# Mutating an antibody Fv against an Actinomycetes macro domain-containing protein

The starting design is an antibody Fv, a pair of heavy and light variable domains, modelled against a macro domain-containing protein from Actinomycetes.

Target sequence: MVVIEVVRGDITEENVDAVVTAANESLLGGGGVDGAVHRAAGPRLAEAGAAIGPCLPGDAMATPAFDLDPPIRHVIHTVGPVWEGGDQGEAEVLASCYRRSVQVAEELGARSMAFPAIATGVYGYPAD

Starting design: VH: EVQLVESGGGLVQPGGSLRLSCAASGFTSISSYVHWVRQAPGKGLEWVAYIRLYNYNTYYADSVKGRFTISADTSKNTAYLQMNSLRAEDTAVYYCARDNLRLGNNPMAYWGQGTLVTVSS VL: DIQMTQSPSSLSASVGDRVTITCRASQSILSVVAWYQQKPGKAPKLLIYSTDMLLSGVPSRFSGSRSGTDFTLTISSLQPEDFATYYCQQIYRGKYTFGQGTKVEIK

Backbone model:
């Protein structure tokens, strides 16, 4: 049984096995949620991202969570589209980000995961 | 339990071709990578290539680029290394290896026992 | 391309000695290192991933660390079963580079 909760809070403080970050293709960090995840996990997160990157839009890749562990064991890095009006396949890419992130979490054996609310930041997507 | 079994090694003349197989059994992930790593007699380890099972993205060492092709058939849980235009310096034990996604950074957590390729006149 | 220079190429030590093996990356880049043990006639075995994370089941006498471009494997108290060749491996943007190996002989 899957339980979905919508909560207000800092994703880096959630009691879950895996957190998803809105990454760029390099996986080296950025602003917004990704910046907060990198600050909380520490500099080894960028080292791990550099090893496995680049990550293509619509895909997801996992690293250890470093200083977020415990309780968060994994960071799932997913790369969304740059939103340019919504008619260039951005919705399909975003949907792929969610599907891939869930698939990666299942393959990690994660029993719980947290997604950020996707705001208008770098990607400009409506929440939900 | 993950097991990897390589096959297809043997003796071949310079300029010849061989196809290696790496059969996997046990639980497998499509997000993971299959690698080929070789070791010439008395020498160190040399990474050869990988394929990512999710999207079949590949990457090759410069020493084999253009001559070797890595591929996979996920329905058979098998990866392949097609080796063309073989040279004496390609003589080695060839291992397939696979990451454990839970470790991140694609470290090679699982290894087969290797198959010997000898390129000799 | 990135080269990993592993030193020493071989060493001899007594049971109980502290052993240190170093890999130096040719470039100062964001990367991680894995360490492998290989015994004669066997496939390599992963010991350490992400530079300093010990794989479950590997004895705690093994540890990894980093200082700049230098990555170090330490065996705090060498045991007879640690006779093997050790390899570092740098992982960066899909590139996998092994060091040349360090053969550890126990007297």
């Amino acid at each position: 049984m899957v339980v979905i909760e919508v909560v207000r809070g800092d994703i880096t403080e959630e009691n879950v096995d895996a957190v998803v970050t809105a990454a760029n293709e390099s996986l080296l960090g950025g602003g917004g949620v990704d910046g907060a995840v990198h600050r909380a996990a520490g500099p080894r997160l960028a080292e791990a991202g550099a090893a496995i990157g680049p990550c293509l839009p619509g895909d997801a890749m996992a690293t250890p969570a470093f200083d977020l562990d415990p309780p968060i064991r994994h960071v799932i890095h997913t790369v969304g589209p740059v939103w340019e009006g919504g008619d260039q396949g951005e919705a399909e890419v975003l949907a792929s980000c969610y599907r891939r992130s869930v698939q990666v979490a299942e393959e990690l054996g994660a029993r719980s995961m947290a997604f950020p609310a996707i705001a208008t930041g770098v990607y400009g997507y409506p929440a939900d | 339990e993950v097991q990897l079994v390589e096959s297809g090694g043997g003796l071949v003349q310079p300029g010849g071709s061989l196809r290696l197989s790496c059969a996997a059994s046990g639980f497998t992930s499509i997000s993971s990578y299959v690698h080929w790593v070789r070791q010439a007699p008395g020498k160190g380890l040399e990474w050869v290539a990988y394929i990512r099972l999710y999207n079949y993205n590949t990457y090759y060492a410069d020493s084999v680029k253009g001559r070797f092709t890595i591929s996979a058939d996920t329905s058979k849980n098998t990866a392949y290394l097609q080796m063309n235009s073989l040279r004496a310096e390609d003589t080695a034990v060839y291992y397939c290896a696979r990451d454990n996604l839970r470790l991140g950074n694609n470290p090679m957590a699982y290894w087969g026992q290797g198959t010997l390729v000898t390129v000799s006149s | 391309d990135i080269q990993m220079t592993q030193s020493p190429s071989s060493l001899s030590a007594s049971v109980g000695d502290r052993v240190t093996i170093t890999c130096r990356a040719s470039q100062s880049i964001l990367s991680v290192v894995a360490w492998y043990q290989q015994k004669p006639g066997k496939a390599p075995k992963l010991l350490i991933y992400s530079t300093d994370m010990l794989l479950s089941g590997v004895p705690s006498r093994f540890s990894g660390s980093r200082s700049g471009t230098d990555f170090t494997l330490t065996i705090s108290s060498l045991q007879p079963e640690d006779f093997a060749t050790y390899y570092c491996q740098q992982i960066y943007r899909g590139k996998y580079t092994f060091g040349q190996g360090t053969k550890v002989e126990i007297k």

Residues are numbered sequentially along each chain, and those of the antibody are marked heavy or light.

The Fv lies across a largely helical surface. Heavy S29, I30 and S31 in CDR-H1 gather around target E107, heavy R52 in CDR-H2 forms a salt bridge with target D59, and CDR-H3 reaches target A48, E107 and L108. Light D52 and R66 form salt bridges with target R44 and E47, respectively, while CDR-L3 makes backbone hydrogen bonds with target A50 and A51.

All structures and outcomes here are computed rather than measured: a structure prediction model's score for the interface decides how each trial compares with the best design so far.

## Trial 1: light S31G

Light S31 in CDR-L1 only grazes target E47, and glycine removes its side chain. The mutation is predicted to strengthen binding and is carried forward.

The glycine has faint contact with target E47 and A50. Elsewhere, light L30 now meets target L28, and heavy N106 meets target I52. A smaller, more flexible residue may let the loops settle closer to the target.

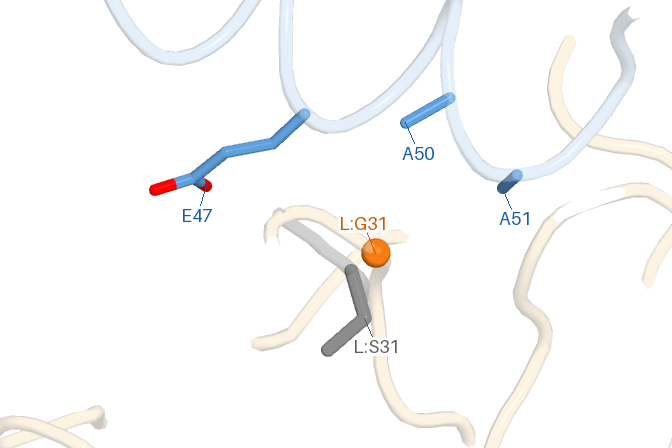
Light S31G near target E47, A50 and A51, with the old side chain in gray, the new residue in orange and the target's residues in blue. Only one of the repeated predictions is pictured each time, with dashes for its possible hydrogen bonds; a bond that most other predictions lack is treated as absent in the text.

## Trial 2: heavy N106L/light Y96R

Heavy N106 in CDR-H3 rests against target I52, while light Y96 in CDR-L3 has no consistent contact with the target. With leucine and arginine in their places, predicted affinity increases, and both mutations are kept.

Heavy L106 still lies against target I52, and light R96 finds no regular partner. Leucine plausibly suits that hydrophobic neighbor better than a polar amide does, but neither mutation is tested alone, so the credit belongs to the pair.

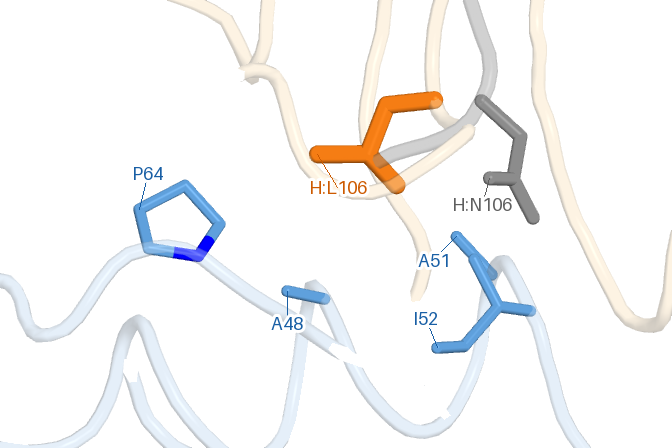
Heavy N106L with target A48, A51, I52 and P64.

## Trial 3: heavy N100D

Heavy N100 in CDR-H3 makes no lasting contact with the target. Aspartate has nearly the same shape but carries a negative charge. The result is a large predicted loss, and asparagine stays.

The aspartate does not engage the target either, so the contacts do not explain the result. The new charge may disturb the conformation of the loop.

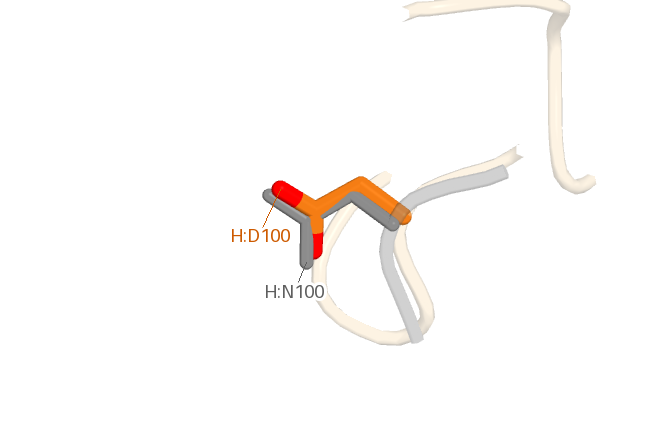
Heavy N100D, with no target residue near enough to draw.

## Trial 4: heavy L103V

Heavy L103, also in CDR-H3, brushes target P64. Valine is shorter and branches nearer the backbone. This variant is inferior by the score and is set aside.

Valine loses even that faint contact. The reach of leucine may matter, or the earlier branching may fit the loop less well.

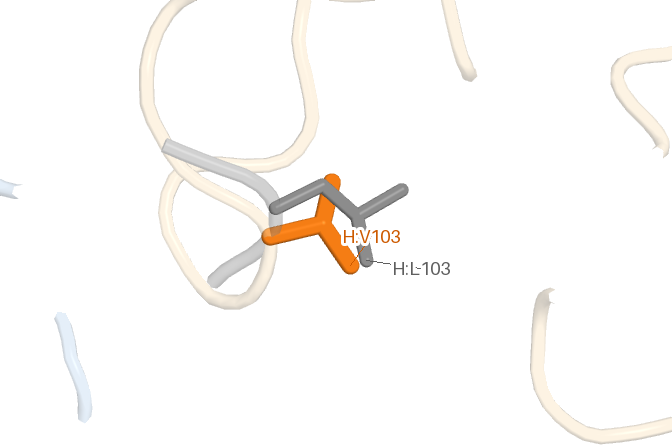
Heavy L103V, with no target residue within drawing range.

## Trial 5: heavy R52S

Heavy R52 in CDR-H2 pairs with target D59 but also lies near the positively charged target R100. Serine removes both the attraction and the possible repulsion. The variant is predicted to bind far more weakly, so arginine is retained.

The model cannot place this variant reliably, leaving no new contacts to interpret. The salt bridge probably serves as an anchor worth more than the cost of the nearby like charge.

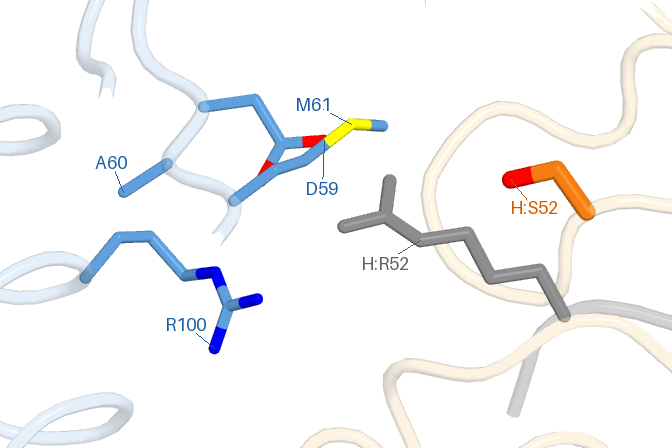
Heavy R52S with target D59, A60, M61 and R100.

## Trial 6: light R93Y

In the best design so far, light R93 in CDR-L3 lies against target A50 and G53. Its side chain hydrogen-bonds to the backbone of target S26 and G53, and its own backbone bonds to that of target A50 and A51. With tyrosine here, predicted affinity decreases, and the mutation is dropped.

Tyrosine keeps the bonds to target S26 and A50 and adds contact with P54. However, the bonds to target G53 and A51 disappear, as does the one between light G94 and target A51. The added ring contact apparently cannot repay a thinner hydrogen-bond network.

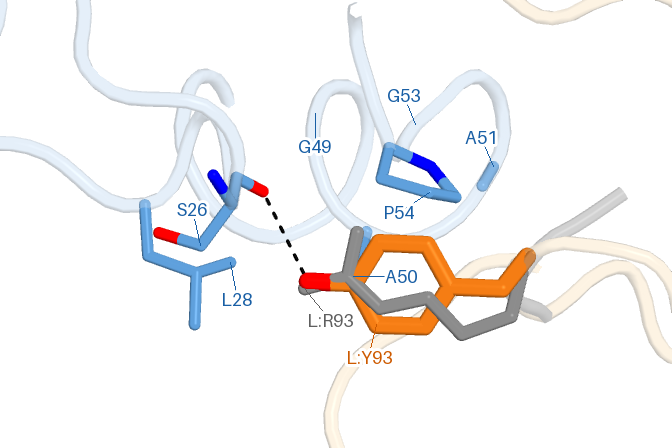
Light R93Y with target S26, A50, A51, G53 and P54.

## Trial 7: light G94K

Light G94 in CDR-L3 shares a backbone hydrogen bond with target A51. Lysine adds a long, charged side chain at this close approach. The mutation is predicted to weaken binding greatly and is discarded.

No dependable binding arrangement emerges for the variant. Glycine needs little room and allows backbone angles that other residues disfavor, and either property could matter here.

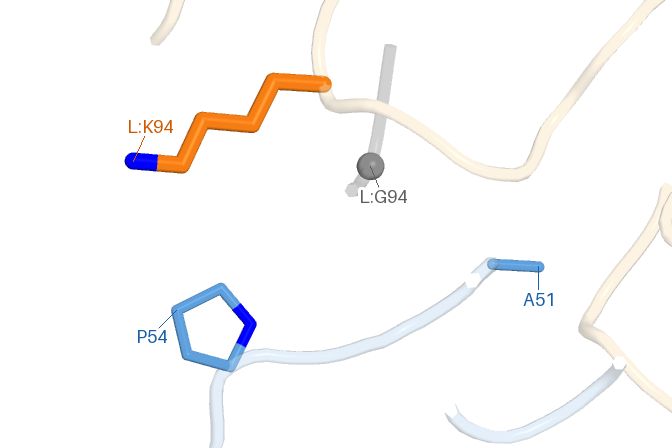
Light G94K laid onto the earlier design's pose, near target A51 and P54.

## Trial 8: light Y49T

Light Y49, a framework residue, just reaches target P64. Replacing it with the smaller threonine leaves predicted affinity essentially unchanged, and the best design so far keeps tyrosine.

Threonine has no persistent contact with the target. Heavy R102 gains contact with target H74, while light V32 loses contact with target E47. The ring seems to contribute little.

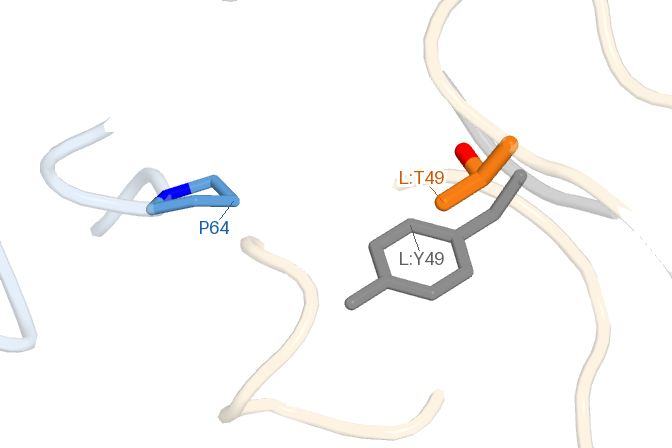
Light Y49T beside target P64.

## Trial 9: heavy Y54S

Heavy Y54 in CDR-H2 rests against target D59 and R100. Serine keeps a hydroxyl but removes the ring. The variant is predicted to bind more weakly and is not kept.

Serine only skims the same residues, which suggests that the broad aromatic surface provides useful packing.

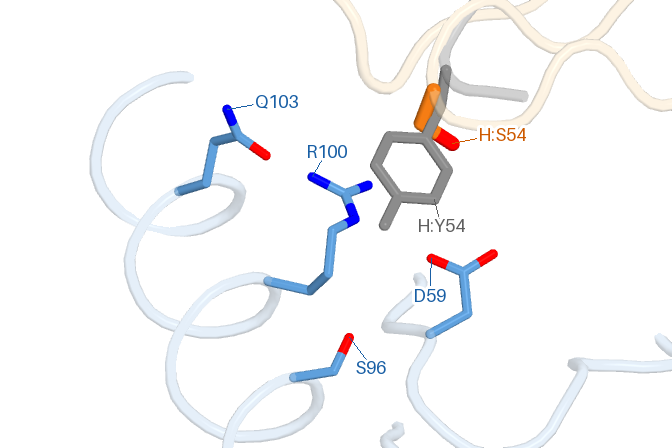
Heavy Y54S with target D59, S96, R100 and Q103.

## Trial 10: heavy Y54R

The same tyrosine, spanning acidic target D59 and basic target R100, now becomes arginine. Predicted affinity decreases sharply, and tyrosine remains.

Arginine forms no salt bridge with target D59 and instead lies against target R100, bringing like charges together. Heavy S29 also loses its packing against target E107. Repulsion, added to the loss of the ring, would explain why arginine costs more than serine.

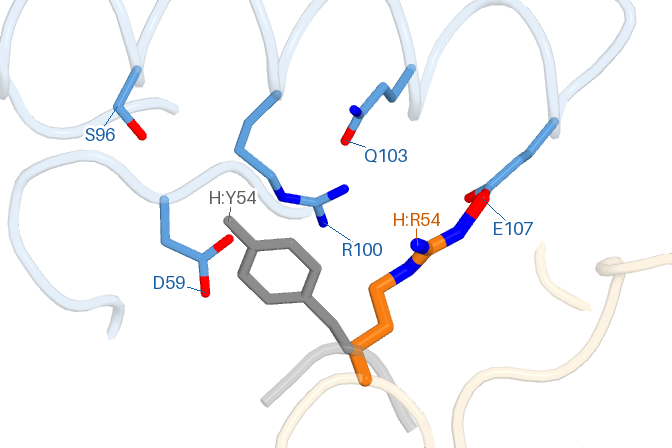
Heavy Y54R with target D59, R100, Q103 and E107.

## Trial 11: heavy P107A

Heavy P107 in CDR-H3 has no stable contact with the target. Alanine releases the constraint that proline's ring places on the backbone. The variant is superior by the score and becomes the best design so far.

Alanine does not engage the target either, although light R93 gains a hydrogen bond to the backbone of target G49. The effect is probably indirect, perhaps through a small adjustment of the loops.

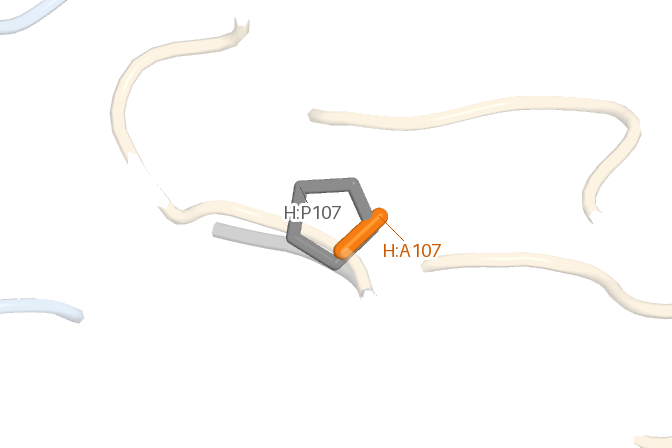
Heavy P107A, with no target residue close enough to show.

## Trial 12: light L30Y

Light L30 in CDR-L1 now makes only glancing contact with target L28, E47 and A50. With the larger tyrosine, the design is about level by the score, so leucine stays.

The tyrosine sits more fully against target E47 and A50. More contact at this spot does not necessarily bring a predicted gain.

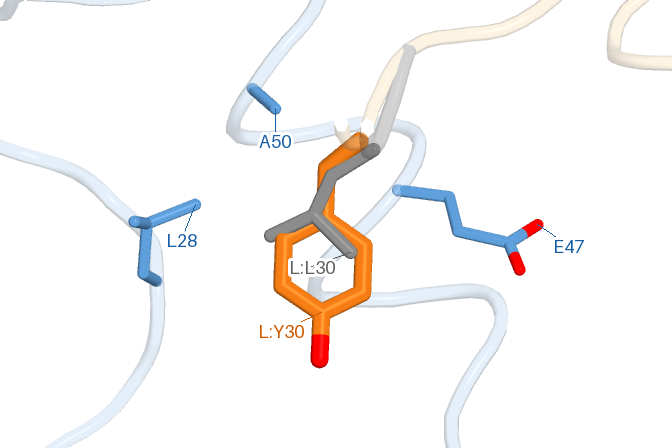
Light L30Y with target L28, E47 and A50.

## Trial 13: heavy S31M

Heavy S31 in CDR-H1 hydrogen-bonds to target R100 and E107, and its backbone also bonds to E107. Methionine is longer and nonpolar. The mutation brings a predicted loss and is left behind.

Methionine presses against target Q103 and E107, but the hydrogen bonds are gone, and heavy I30 loses contact with target Q103. A small hydroxyl side chain appears better suited to this charged patch.

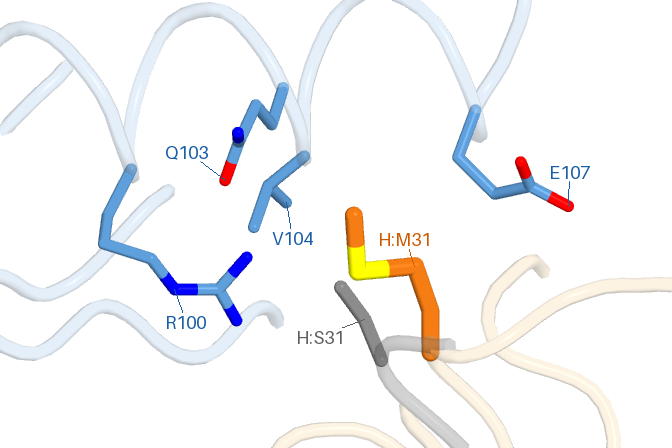
Heavy S31M with target R100, Q103, V104 and E107.

## Trial 14: heavy Y54Q/light Y49H

Heavy Y54, against target D59 and R100, becomes glutamine, while light Y49, at the fringe of target P64, becomes histidine. The pair is predicted to weaken binding, and neither is adopted.

Glutamine retains contact with target R100 but not D59, and histidine has no regular partner. Heavy R52 loses its hydrogen bond to the backbone of target A60, although light L30 and M53 gain contact with target A50 and F66, respectively. Earlier trials point to the heavy mutation as the likelier cause, but this trial cannot separate the two.

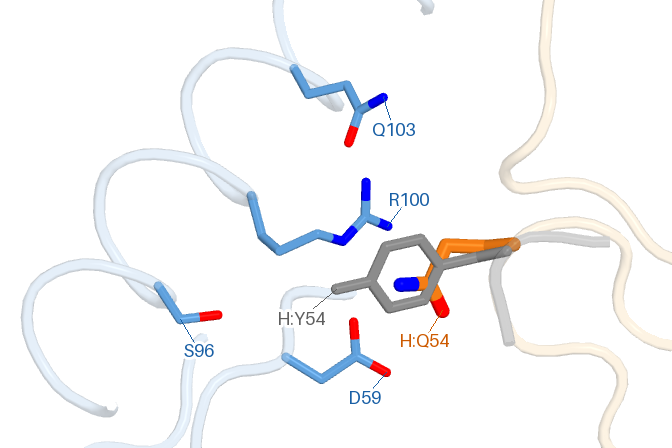
Heavy Y54Q with target D59, S96, R100 and Q103.

## Trial 15: heavy S29A/light L30Y

Heavy S29 in CDR-H1 touches and hydrogen-bonds to target E107, while light L30 grazes target L28, E47 and A50. With alanine and tyrosine in their places, predicted binding is much the same, and the pair is not carried forward.

Alanine stays against target E107 without the hydrogen bond, and tyrosine this time only brushes target E47 and A50. Since light L30Y alone is also neutral, the heavy S29 hydroxyl looks dispensable.

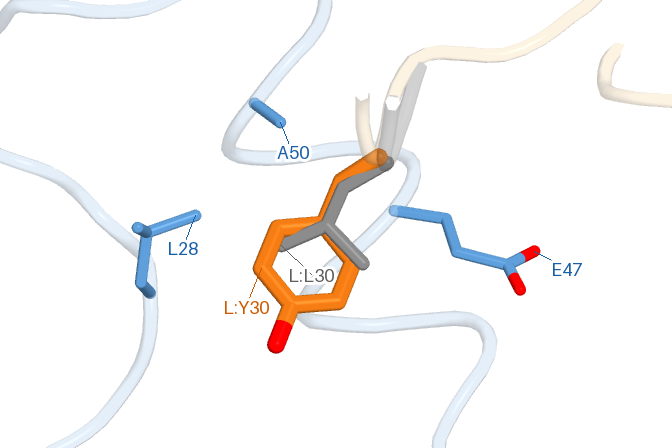
Light L30Y in the paired variant, with target L28, E47 and A50.

## Trial 16: heavy G104D/light G31A

Heavy G104 in CDR-H3 lightly touches target I52, A62, T63 and P64, and light G31 does the same at target E47 and A50. Aspartate and alanine give both positions side chains. There is no clear predicted gain or loss, so both glycines stay.

Aspartate fits against target A62, T63 and P64 and hydrogen-bonds to H74, while alanine grazes target E47. Heavy R52 gains contact with target M61, light L30 meets target E47, and the backbone of light S50 bonds to target R44. Heavy L106, however, loses target A48. That loss, or the cost of stripping water from aspartate, may offset the additions, though the separate effects of the mutations are unknown.

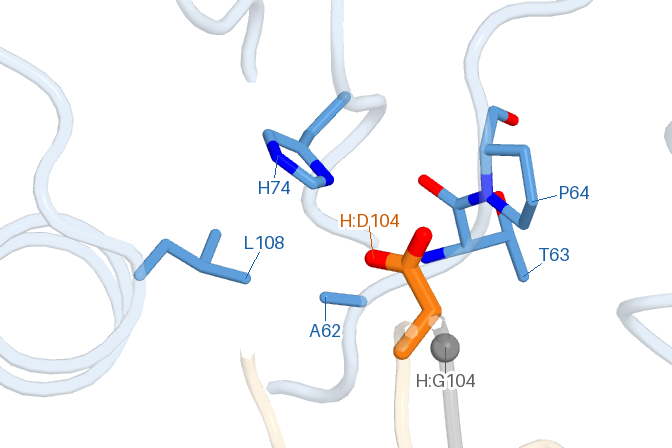
Heavy G104D with target A62, T63, P64, H74 and L108.

## The final design

The best design overall is the one from trial 11, carrying heavy N106L/P107A and light S31G/Y96R.

Final design: VH: EVQLVESGGGLVQPGGSLRLSCAASGFTSISSYVHWVRQAPGKGLEWVAYIRLYNYNTYYADSVKGRFTISADTSKNTAYLQMNSLRAEDTAVYYCARDNLRLGNLAMAYWGQGTLVTVSS VL: DIQMTQSPSSLSASVGDRVTITCRASQSILGVVAWYQQKPGKAPKLLIYSTDMLLSGVPSRFSGSRSGTDFTLTISSLQPEDFATYYCQQIYRGKRTFGQGTKVEIK

It is predicted to bind far more tightly than the starting design, and its interface is modelled with confidence. Of the mutated residues, only heavy L106 makes substantial contact, lying against target A48, I52 and P64.

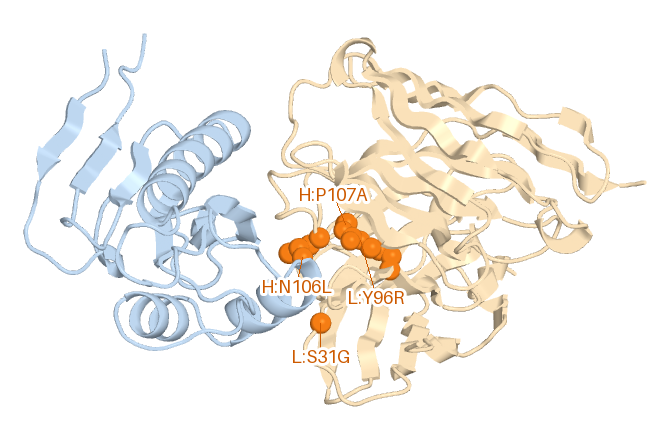
The final complex, with the target in pale blue, the binder in pale orange and the side chains that differ from the start as orange spheres.

## What this target wants from a binder

At the charged patch of target D59, R100 and E107, the predictions favor arginine at heavy 52 for its salt bridge, tyrosine at heavy 54 for its broad ring, and a small hydrogen-bonding serine at heavy 31. They disfavor replacing that ring, especially with a positive charge beside target R100.

Around target A50 and A51, they favor a close backbone approach by CDR-L3, with arginine at light 93 and glycine at light 94. The salt bridges from light D52 and R66 persist, as do the contacts of heavy L101 and R102 with target L108, but no trial tests them.

In CDR-H3, the predictions favor asparagine over aspartate at heavy 100, leucine over valine at heavy 103, and alanine over proline at heavy 107, although these positions have little or no target contact. They also favor hydrophobic leucine at heavy 106 together with arginine at light 96, and glycine over serine at light 31. Heavy 29, light 30 and light 49 appear more tolerant. Overall, the predictions favor preserving the main polar anchors, and they give little reward for added contact alone.